# Reading a Nanobody Interface, One Mutation at a Time

The target is a putative Se/S carrier protein-like domain-containing protein from Syntrophomonadaceae, possibly a single domain of it: MNNELITINEFYLFTFVSTSHALKAEKVLKNAGGEFIMIPTLREISSSCGLSIKIAPPFLKEYQELFKENKVALAGTYYVTKEQGKNLVRKLDA

The binder is a nanobody of 113 residues, and this is the starting sequence: DVQLQASGGGSVQAGGSLRLSCVASQNFDTFKIQGWYRQVPGSQRERVALIMRQNIFYAGSVEGRFTISRDNAKNSIYLQMNNLKPEDSAVYYCRAANFAEYWGQGTQVTVSS

The two are predicted to dock like this:
Amino acid sequence: MNNELITINEFYLFTFVSTSHALKAEKVLKNAGGEFIMIPTLREISSSCGLSIKIAPPFLKEYQELFKENKVALAGTYYVTKEQGKNLVRKLDA
Amino acid sequence: DVQLQASGGGSVQAGGSLRLSCVASQNFDTFKIQGWYRQVPGSQRERVALIMRQNIFYAGSVEGRFTISRDNAKNSIYLQMNNLKPEDSAVYYCRAANFAEYWGQGTQVTVSS
Repeated sequence: MNNELITINEFYLFTFVSTSHALKAEKVLKNAGGEFIMIPTLREISSSCGLSIKIAPPFLKEYQELFKENKVALAGTYYVTKEQGKNLVRKLDA
Repeated sequence: DVQLQASGGGSVQAGGSLRLSCVASQNFDTFKIQGWYRQVPGSQRERVALIMRQNIFYAGSVEGRFTISRDNAKNSIYLQMNNLKPEDSAVYYCRAANFAEYWGQGTQVTVSS
């Protein structure tokens, strides 16, 4: 149960170049024992794939490294906060 | 409030061994990530060894030489460092994380050739 992850107001999102890579990322994180949620890509984000992975902030660098090692092709990485019911989204530089 | 205390650093000649310890104010198995990182002045902190649930991950440069372990009865994690090289010289930090993260104060490891 990822109840805390569902409700957090500060998180990162990974977006992917394709659905195939989103599913690959899901498998990579499940095999590693990493916590995440697969969600529809936020409307504020332009992406070729409608699936994104939401994670808690302390896991960012660890999951980036796992994706790199497993050749998961990311389209982007986003920092998200919720303010007054709205998503504030910032794309991270590589 | 979680507190981490790192120890076990020191000076050693190349080829030697050291064992680092990190004691937490609560049980390590309550965290999703725990492990060891190191930092050389002027560089970013880098992962050395990590426990994520039941899986253990090592940086490629230390694999086969370093071993991370956990002793829940002592609220501790350890890093056994064998066949040390001068490039292993750094401040070593322990980390524990859930939705918040906690760091130890660091312990210096110096390996002379």

Both chains are numbered sequentially along the sequences shown, so nanobody positions may differ from antibody numbering schemes. Everything here, structures and binding effects alike, is inferred by computation and not observed in an experiment.

The modelled site on the target combines helices and loops. Pro58, Phe59, Glu62, Tyr63, Glu65 and Leu66 lie on one helical stretch, with Glu4 and Leu5 on another. Asn31 and Ala32 are helical too, and lead into a loop of Gly33, Gly34 and Glu35. Ala56 sits in a second loop. The surface therefore offers greasy patches, exposed backbone and several negative charges.

The starting nanobody meets it with all three CDRs. In CDR1, Lys32 forms a salt bridge with target Glu35, and Ile33 rests against Phe59 and Glu62. In CDR2, Met52 lies over Ala32, Gly33, Gly34 and Tyr63, Asn55 hydrogen-bonds to the backbone of Asn31 and Ala32, and Phe57 touches Ala32 and Leu66. In CDR3, Arg95 hydrogen-bonds to the backbone of Pro58 and pairs with Glu62, while Phe99 reaches Glu4, Leu5, Ile8 and Ala56. Framework Arg47 adds salt bridges to Glu62, Glu65 and Glu69.

Each trial changes the best design so far, called the parent sequence.

## Trial 1: M52T, F99W, A100M

One mutation falls in CDR2 and two in CDR3. Together they send computed binding down by a large margin, so the parent sequence stays as it is. In the parent, Met52 covers Ala32, Gly33, Gly34 and Tyr63, Phe99 sits among Glu4, Leu5, Ile8 and Ala56, and Ala100 only grazes Pro58. The variant gives no reliable modelled pose, so its new contacts cannot be read. One plausible factor is size: tryptophan and methionine are both bulkier than the residues they replace and may crowd CDR3. The trial cannot say which mutation matters most.

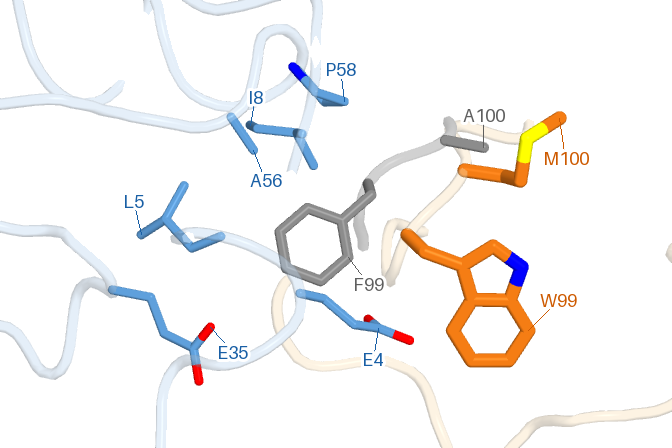
Close-up of F99W and A100M near target residues Glu4, Leu5, Ile8, Glu35, Ala56 and Pro58, with the old side chains in gray, the new ones in orange and the target in blue. In every panel, a dashed line is a polar contact in that particular model; some don't hold up in repeat predictions, and the text doesn't count them.

## Trial 2: A100N

This single CDR3 mutation leaves predicted binding essentially unchanged, and the parent sequence is kept. Ala100 has only a marginal contact with target Pro58, and Asn100 has the same. Asparagine is larger and more polar than alanine, but at the edge of the interface that difference probably has little to act on.

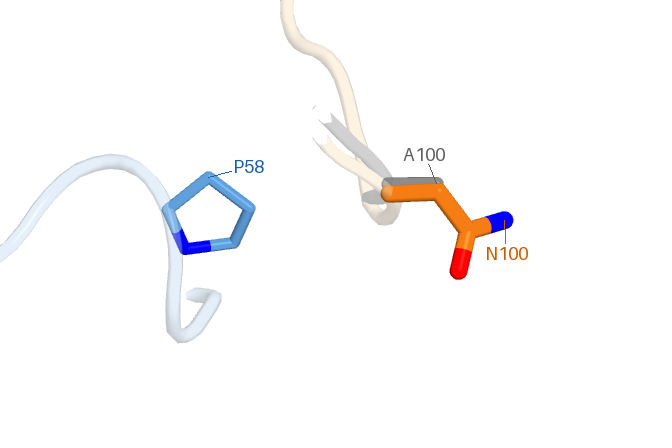
Close-up of A100N beside target residue Pro58.

## Trial 3: I33L, M52I, R53N

Here one CDR1 mutation joins two neighbors in CDR2. The combination is predicted to bind worse, and none of it is carried forward. Before the change, Ile33 touches Phe59 and Glu62, Met52 covers Ala32, the two glycines and Tyr63, and Arg53 lies against Gly33. Afterward, no dependable pose is available for comparison. Isoleucine is branched close to the backbone and less flexible than methionine, so it may follow the surface around Gly33 and Gly34 less easily. That is only an inference, and the three effects remain tangled.

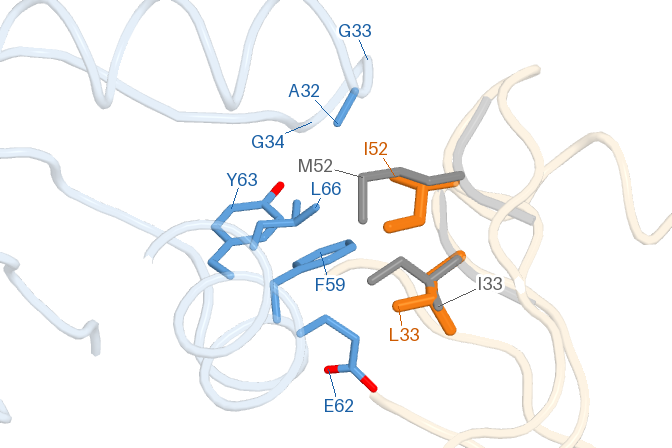
Close-up of M52I and I33L, with target residues Ala32, Gly33, Gly34, Phe59, Glu62, Tyr63 and Leu66.

## Trial 4: R95L

A single mutation in CDR3 replaces arginine with leucine. Predicted affinity falls sharply, and the parent sequence keeps Arg95. That arginine does two jobs: it hydrogen-bonds to the backbone of target Pro58 and forms a salt bridge with Glu62. The leucine variant has no trustworthy pose, but leucine's side chain has neither a charge nor a hydrogen-bonding group, so it can do neither job. Losing both is the likely reason for the drop.

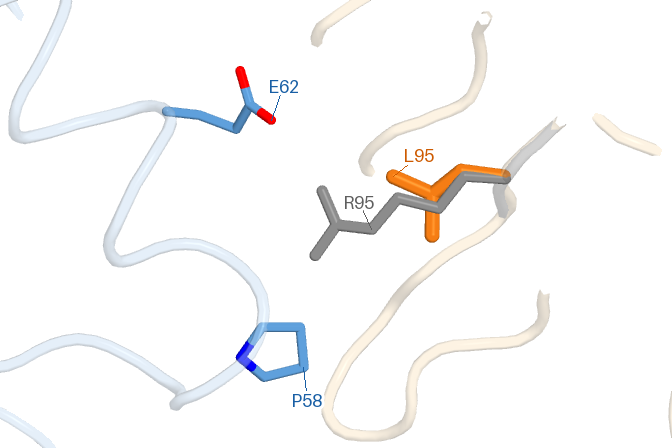
Close-up of R95L near target residues Pro58 and Glu62, with the variant laid onto the earlier design's pose.

## Trial 5: N98R

In the middle of CDR3, asparagine becomes arginine. Predicted binding is improved, and N98R enters the parent sequence. Asn98 makes only slight contact with Pro58 and Phe59, whereas Arg98 forms salt bridges with target Glu4 and Glu35. There is a cost, since nearby Lys32 in CDR1 no longer pairs with Glu35. The gain plausibly comes from placing a positive charge between two negative ones.

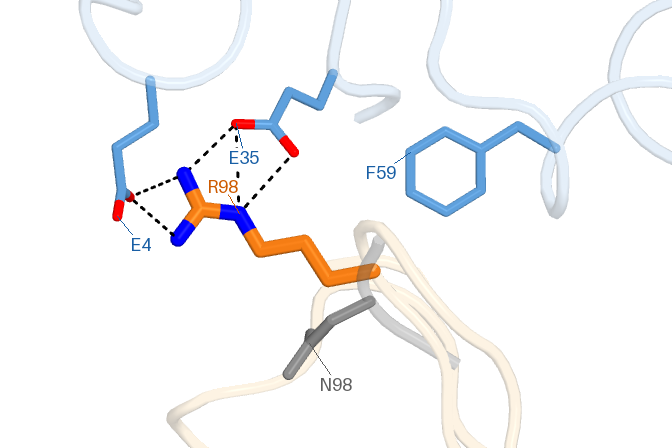
Close-up of N98R, with target residues Glu4, Glu35 and Phe59.

## Trial 6: I33L

This CDR1 mutation swaps one greasy side chain for another of the same size but different shape. The variant is predicted to bind better, so Leu33 joins Arg98 in the parent sequence. In the current parent, Ile33 touches only Phe59, while Leu33 reaches both Phe59 and Glu62. Around it, Met52 gains Phe59 but gives up Gly33, and Lys32 loses its remaining contact with Glu35. Leucine's branch point lies farther from the backbone, which may suit the helix surface better.

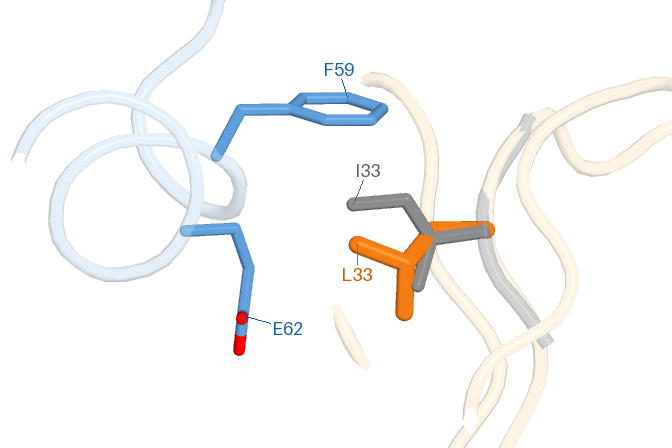
Close-up of I33L against target residues Phe59 and Glu62.

## Trial 7: K32N, L50F, M52L

Three mutations arrive together, one in CDR1 and two in CDR2. Computed binding goes up, and all three are carried forward. Lys32, which by now touches only Phe59, becomes an asparagine that keeps this contact and hydrogen-bonds to Glu35. Position 50 stays against Glu62 with either side chain. Met52 had been contacting Phe59 and Tyr63, while Leu52 settles over Ala32, Gly33 and Gly34. Not everything is gained: Arg98 keeps Glu35 but loses its salt bridge with Glu4, and Phe99 loses Ile8. The new hydrogen bond and the glycine contacts may both help, but the credit cannot be divided among the three mutations.

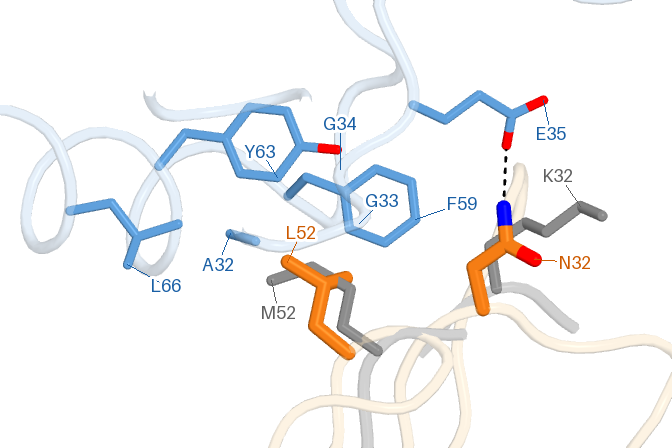
Close-up of M52L and K32N, with target residues Ala32, Gly33, Gly34, Glu35, Phe59, Tyr63 and Leu66.

## Trial 8: R53I, F57H, R98L

Two CDR2 mutations are paired with one in CDR3. Predicted affinity falls a long way, and the parent sequence is unchanged. Ile53 still touches Gly33, as Arg53 does. His57 keeps Leu66 but loses Ala32. At position 98, arginine's salt bridge with Glu35 disappears, and leucine makes only light contact with Ala56, Pro58 and Phe59. New contacts from Leu52 to Tyr63 and from Ala97 to Pro58 do not make up the difference. The lost charge pairing is a reasonable suspect, though the mutations are not tested separately here.

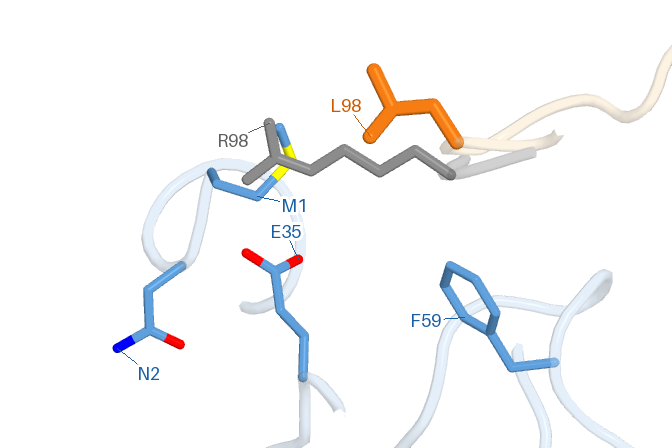
Close-up of R98L, with target residues Met1, Asn2, Glu35 and Phe59.

## Trial 9: R53M, R95K, F99L

This set touches CDR2 once and CDR3 twice. It is predicted to bind worse, so none of the three is kept. Met53 holds the contact with Gly33, and Lys95 preserves both the hydrogen bond to the backbone of Pro58 and the salt bridge with Glu62. The visible loss is at position 99, where phenylalanine touches Glu4, Leu5 and Ala56 but leucine touches only Glu4. Leucine is smaller than phenylalanine and may leave part of this patch uncovered. That makes F99L the likeliest contributor, not a proven one.

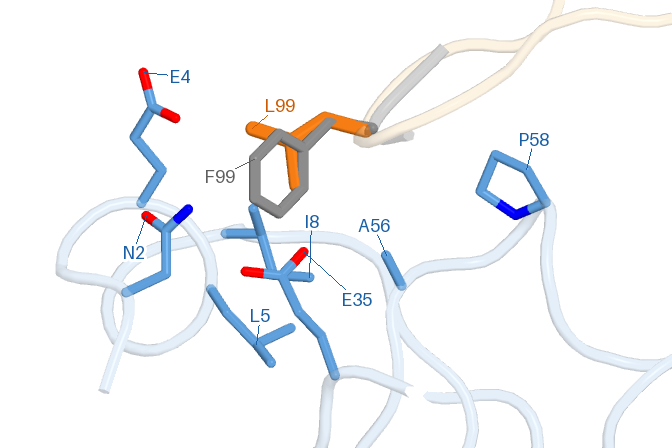
Close-up of F99L, with target residues Asn2, Glu4, Leu5, Ile8, Glu35, Ala56 and Pro58.

## Trial 10: D29S

An aspartate early in CDR1 becomes serine. Predicted binding is about the same, and the parent sequence keeps Asp29. Neither side chain has a lasting contact with the target. Although the mutation removes a negative charge, the position is probably too far from the interface for that to count.

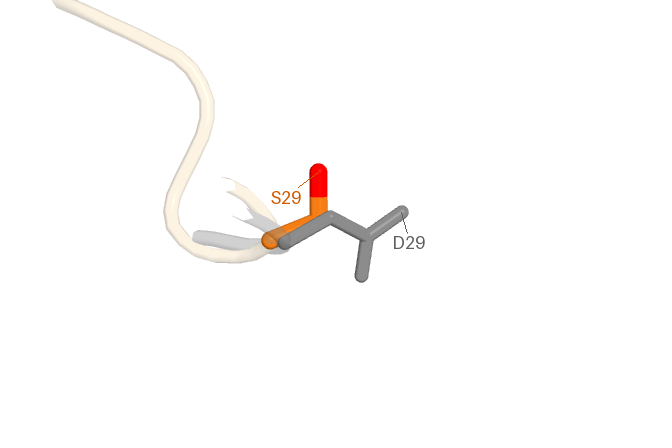
Close-up of D29S, with no target residue close enough to be drawn.

## Trial 11: A100R

Position 100 in CDR3 is changed again, this time from alanine to arginine. The computed effect is close to nil, and Ala100 remains. Both side chains graze Pro58 and do nothing more. Even a long, positively charged residue finds no clear partner here, which fits a position at the margin of the site.

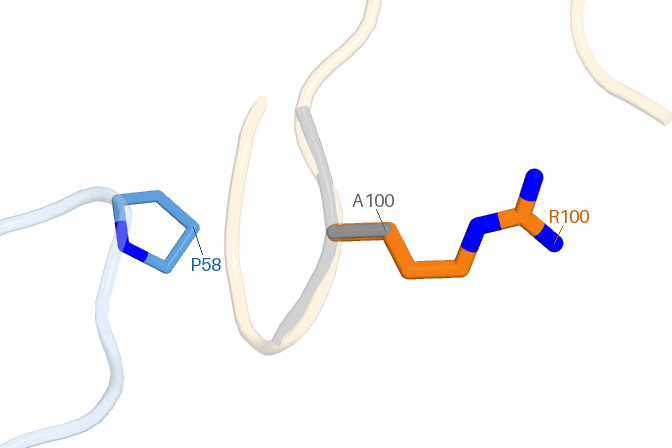
Close-up of A100R beside target residue Pro58.

## Trial 12: L33Q, L52D, F57Y

One CDR1 and two CDR2 mutations make three greasy positions more polar. Computed binding goes down steeply, and the parent sequence stands. In it, Leu33 touches Phe59 and Glu62, Leu52 covers Ala32, Gly33 and Gly34, and Phe57 contacts Ala32 and Leu66. The variant yields no pose that can be relied on. Polar groups, and above all aspartate's charge, are generally costly to bury against greasy surfaces, which may explain the fall. The share of each mutation is unknown.

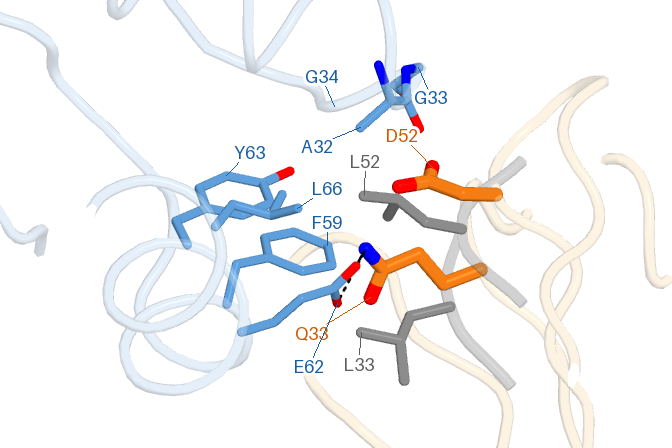
Close-up of L52D and L33Q, with target residues Ala32, Gly33, Gly34, Phe59, Glu62, Tyr63 and Leu66.

## Trial 13: E101V

Near the end of CDR3, glutamate becomes valine. The variant is predicted to bind far worse, and Glu101 is retained. The modelled contacts do not explain this. Glu101 and Val101 both rest against target Pro58, and the variant even gains contacts from Leu52 to Tyr63 and from Ala97 to Pro58. The mutation removes a negative charge, but nothing in the interface shows why that should matter so much.

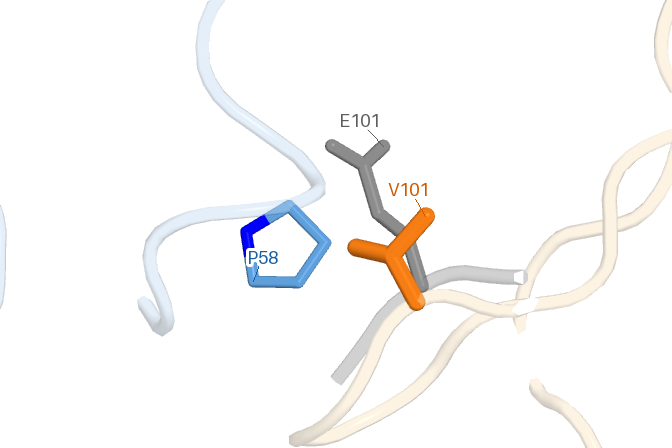
Close-up of E101V beside target residue Pro58.

## Trial 14: N32D

In CDR1, asparagine becomes aspartate, a residue of nearly the same size. Predicted affinity falls, so Asn32 stays in the parent sequence. Both residues touch Phe59, but Asn32 also hydrogen-bonds to Glu35, while Asp32 brings a second negative charge close to that glutamate. Repulsion between like charges is the probable cause.

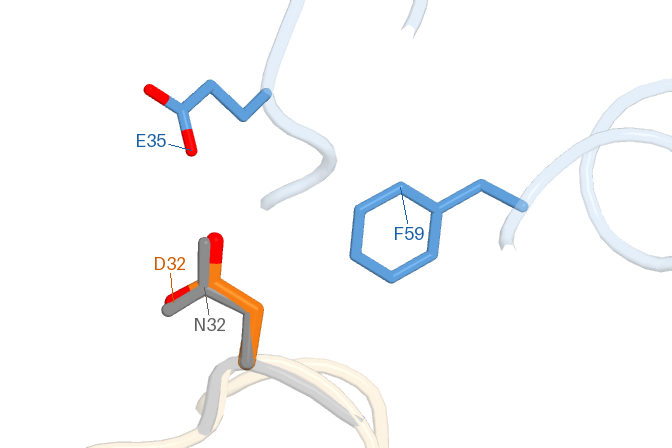
Close-up of N32D, with target residues Glu35 and Phe59.

## Trial 15: R98K

This CDR3 mutation replaces one positively charged residue with another. Even so, predicted binding is reduced, and Arg98 is kept. Arg98 pairs with Glu35 and lies against Phe59, whereas Lys98 has only faint contact with Glu4, Ala56, Pro58 and Phe59. Elsewhere, Asn55 loses its hydrogen bond to the backbone of Asn31, while Ala97 gains Pro58 and Phe99 gains Ile8. Positive charge alone seems not to be enough; arginine's larger, flatter charged group may hold this spot better.

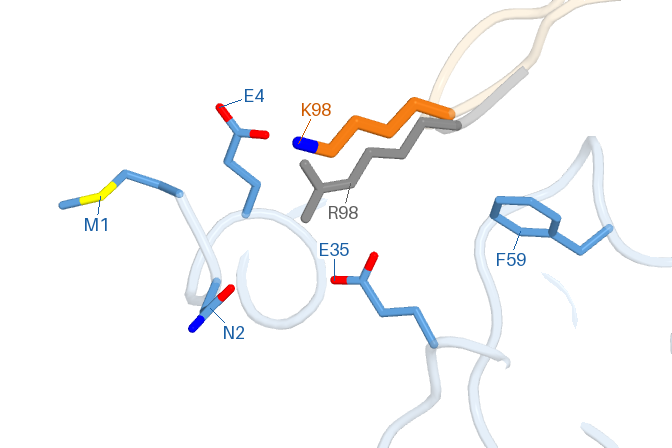
Close-up of R98K, with target residues Met1, Asn2, Glu4, Glu35 and Phe59.

## Trial 16: F50Y, N55R, R98L

Two CDR2 mutations combine with one in CDR3. The result is a large drop in computed binding, and the parent sequence does not change. Tyr50 still touches Glu62, as Phe50 does. Arg55 stays against Ala32 but loses the hydrogen bonds that Asn55 makes to the backbone of Asn31 and Ala32. Leu98 again lacks the salt bridge with Glu35. Contacts from Leu52 to Gly33 and from Phe57 to Ala32 also vanish, while Ala97 gains Pro58. Lost polar interactions at positions 55 and 98 fit the fall, but their shares cannot be separated.

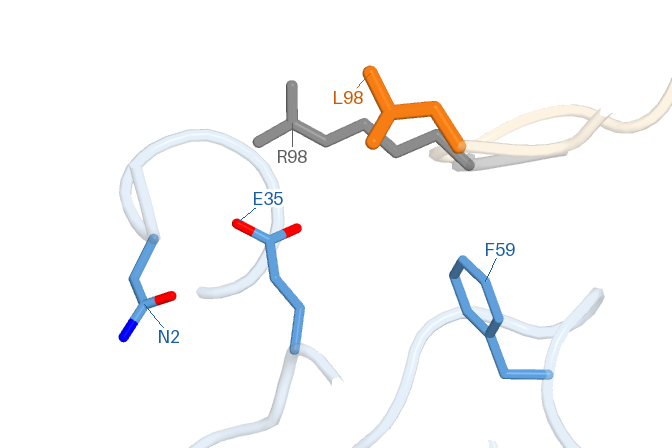
Close-up of R98L, with target residues Asn2, Glu35 and Phe59.

## Trial 17: L33V, L52A, R95G

One mutation in each CDR trims a side chain to something smaller. Predicted affinity drops severely, and all three original residues stay. Leu33 covers Phe59 and Glu62, Leu52 covers Ala32, Gly33 and Gly34, and Arg95 holds the backbone of Pro58 and the charge of Glu62. No dependable pose exists for the variant. Smaller side chains have less surface to offer, and glycine cannot replace arginine's charge, so a broad loss of contact is a fair inference. The trial does not rank the three.

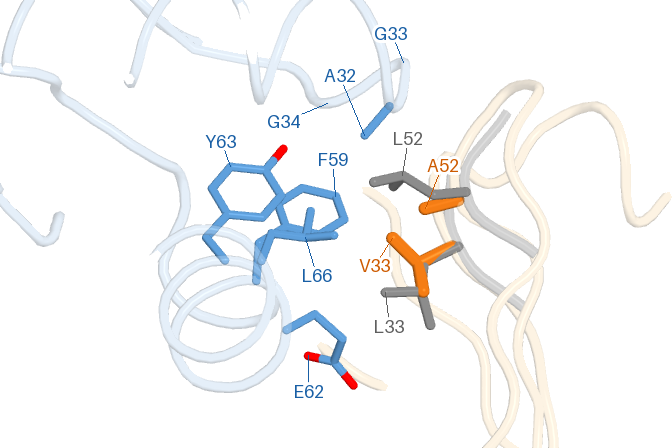
Close-up of L52A and L33V near target residues Ala32, Gly33, Gly34, Phe59, Glu62, Tyr63 and Leu66, with the variant laid onto the earlier design's pose.

## Trial 18: L33I

The CDR1 leucine is changed back to isoleucine, now in the company of Asn32, Phe50 and Leu52. The variant is predicted to bind worse, and Leu33 is kept. Both residues touch Phe59 and Glu62, so the list of contacts does not separate them. The difference may lie in shape, as the two side chains have the same atoms arranged differently. The result agrees with the opposite swap in Trial 6.

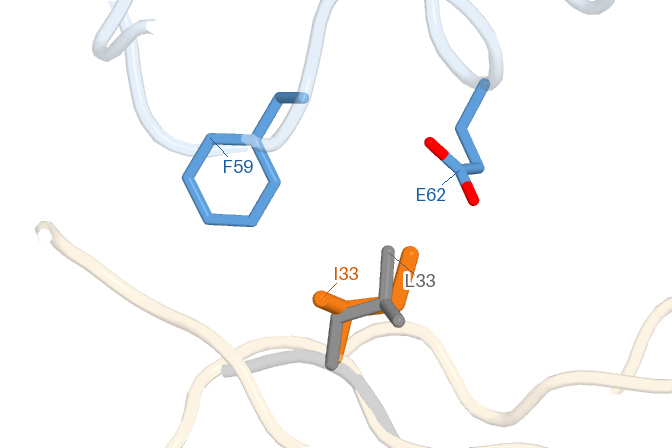
Close-up of L33I against target residues Phe59 and Glu62.

## The final design

The best design is the parent sequence left after Trial 7. It carries K32N, I33L, L50F, M52L and N98R, and it is predicted to bind far better than the starting nanobody: DVQLQASGGGSVQAGGSLRLSCVASQNFDTFNLQGWYRQVPGSQRERVAFILRQNIFYAGSVEGRFTISRDNAKNSIYLQMNNLKPEDSAVYYCRAARFAEYWGQGTQVTVSS

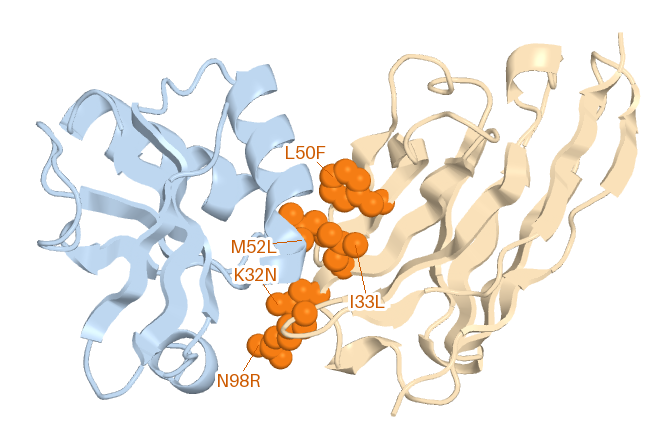
The whole final complex, with the target in pale blue, the binder in pale orange and the side chains that differ from the start shown as orange spheres.

## What this target wants from a binder

The predictions favor a binder that answers the target's negative charges with well-placed arginines and covers its greasy patches with side chains of the right shape.

Position 98 gives the clearest charge lesson. Arginine improves on asparagine and beats lysine in single swaps, and its modelled salt bridge with Glu35 is absent with lysine or leucine. Position 95 also favors arginine, which serves both Glu62 and the backbone of Pro58. Leucine alone is heavily penalized there. Lysine keeps both contacts, but it was tried only within a losing set, so its own effect is open.

Position 32, close to Glu35, favors a neutral residue that can hydrogen-bond. Asparagine is predicted to do better than aspartate, whose negative charge should be avoided. Its advantage over the original lysine is less certain, because that swap came with two others.

Against Phe59 and Glu62, position 33 favors leucine over isoleucine, a preference seen in both directions. Position 52, over Ala32, Gly33 and Gly34, appears to suit an unbranched or leucine-like greasy side chain. Threonine, isoleucine, aspartate and alanine all appear there in losing combinations, so none is condemned alone. Phenylalanine at positions 57 and 99 covers further greasy surface, and replacements there also fared badly only in company. Position 50 accepts phenylalanine against Glu62, though its separate benefit is unproven.

Asn55 is worth keeping for its hydrogen bonds to the backbone of Asn31 and Ala32, although its replacement was never tested alone. Glu101 should also stay: changing it to valine is costly in the predictions, for reasons the contacts do not reveal. Positions 29 and 100 look more forgiving. Serine at 29, and asparagine or arginine at 100, make almost no predicted difference, so changes there offer little leverage.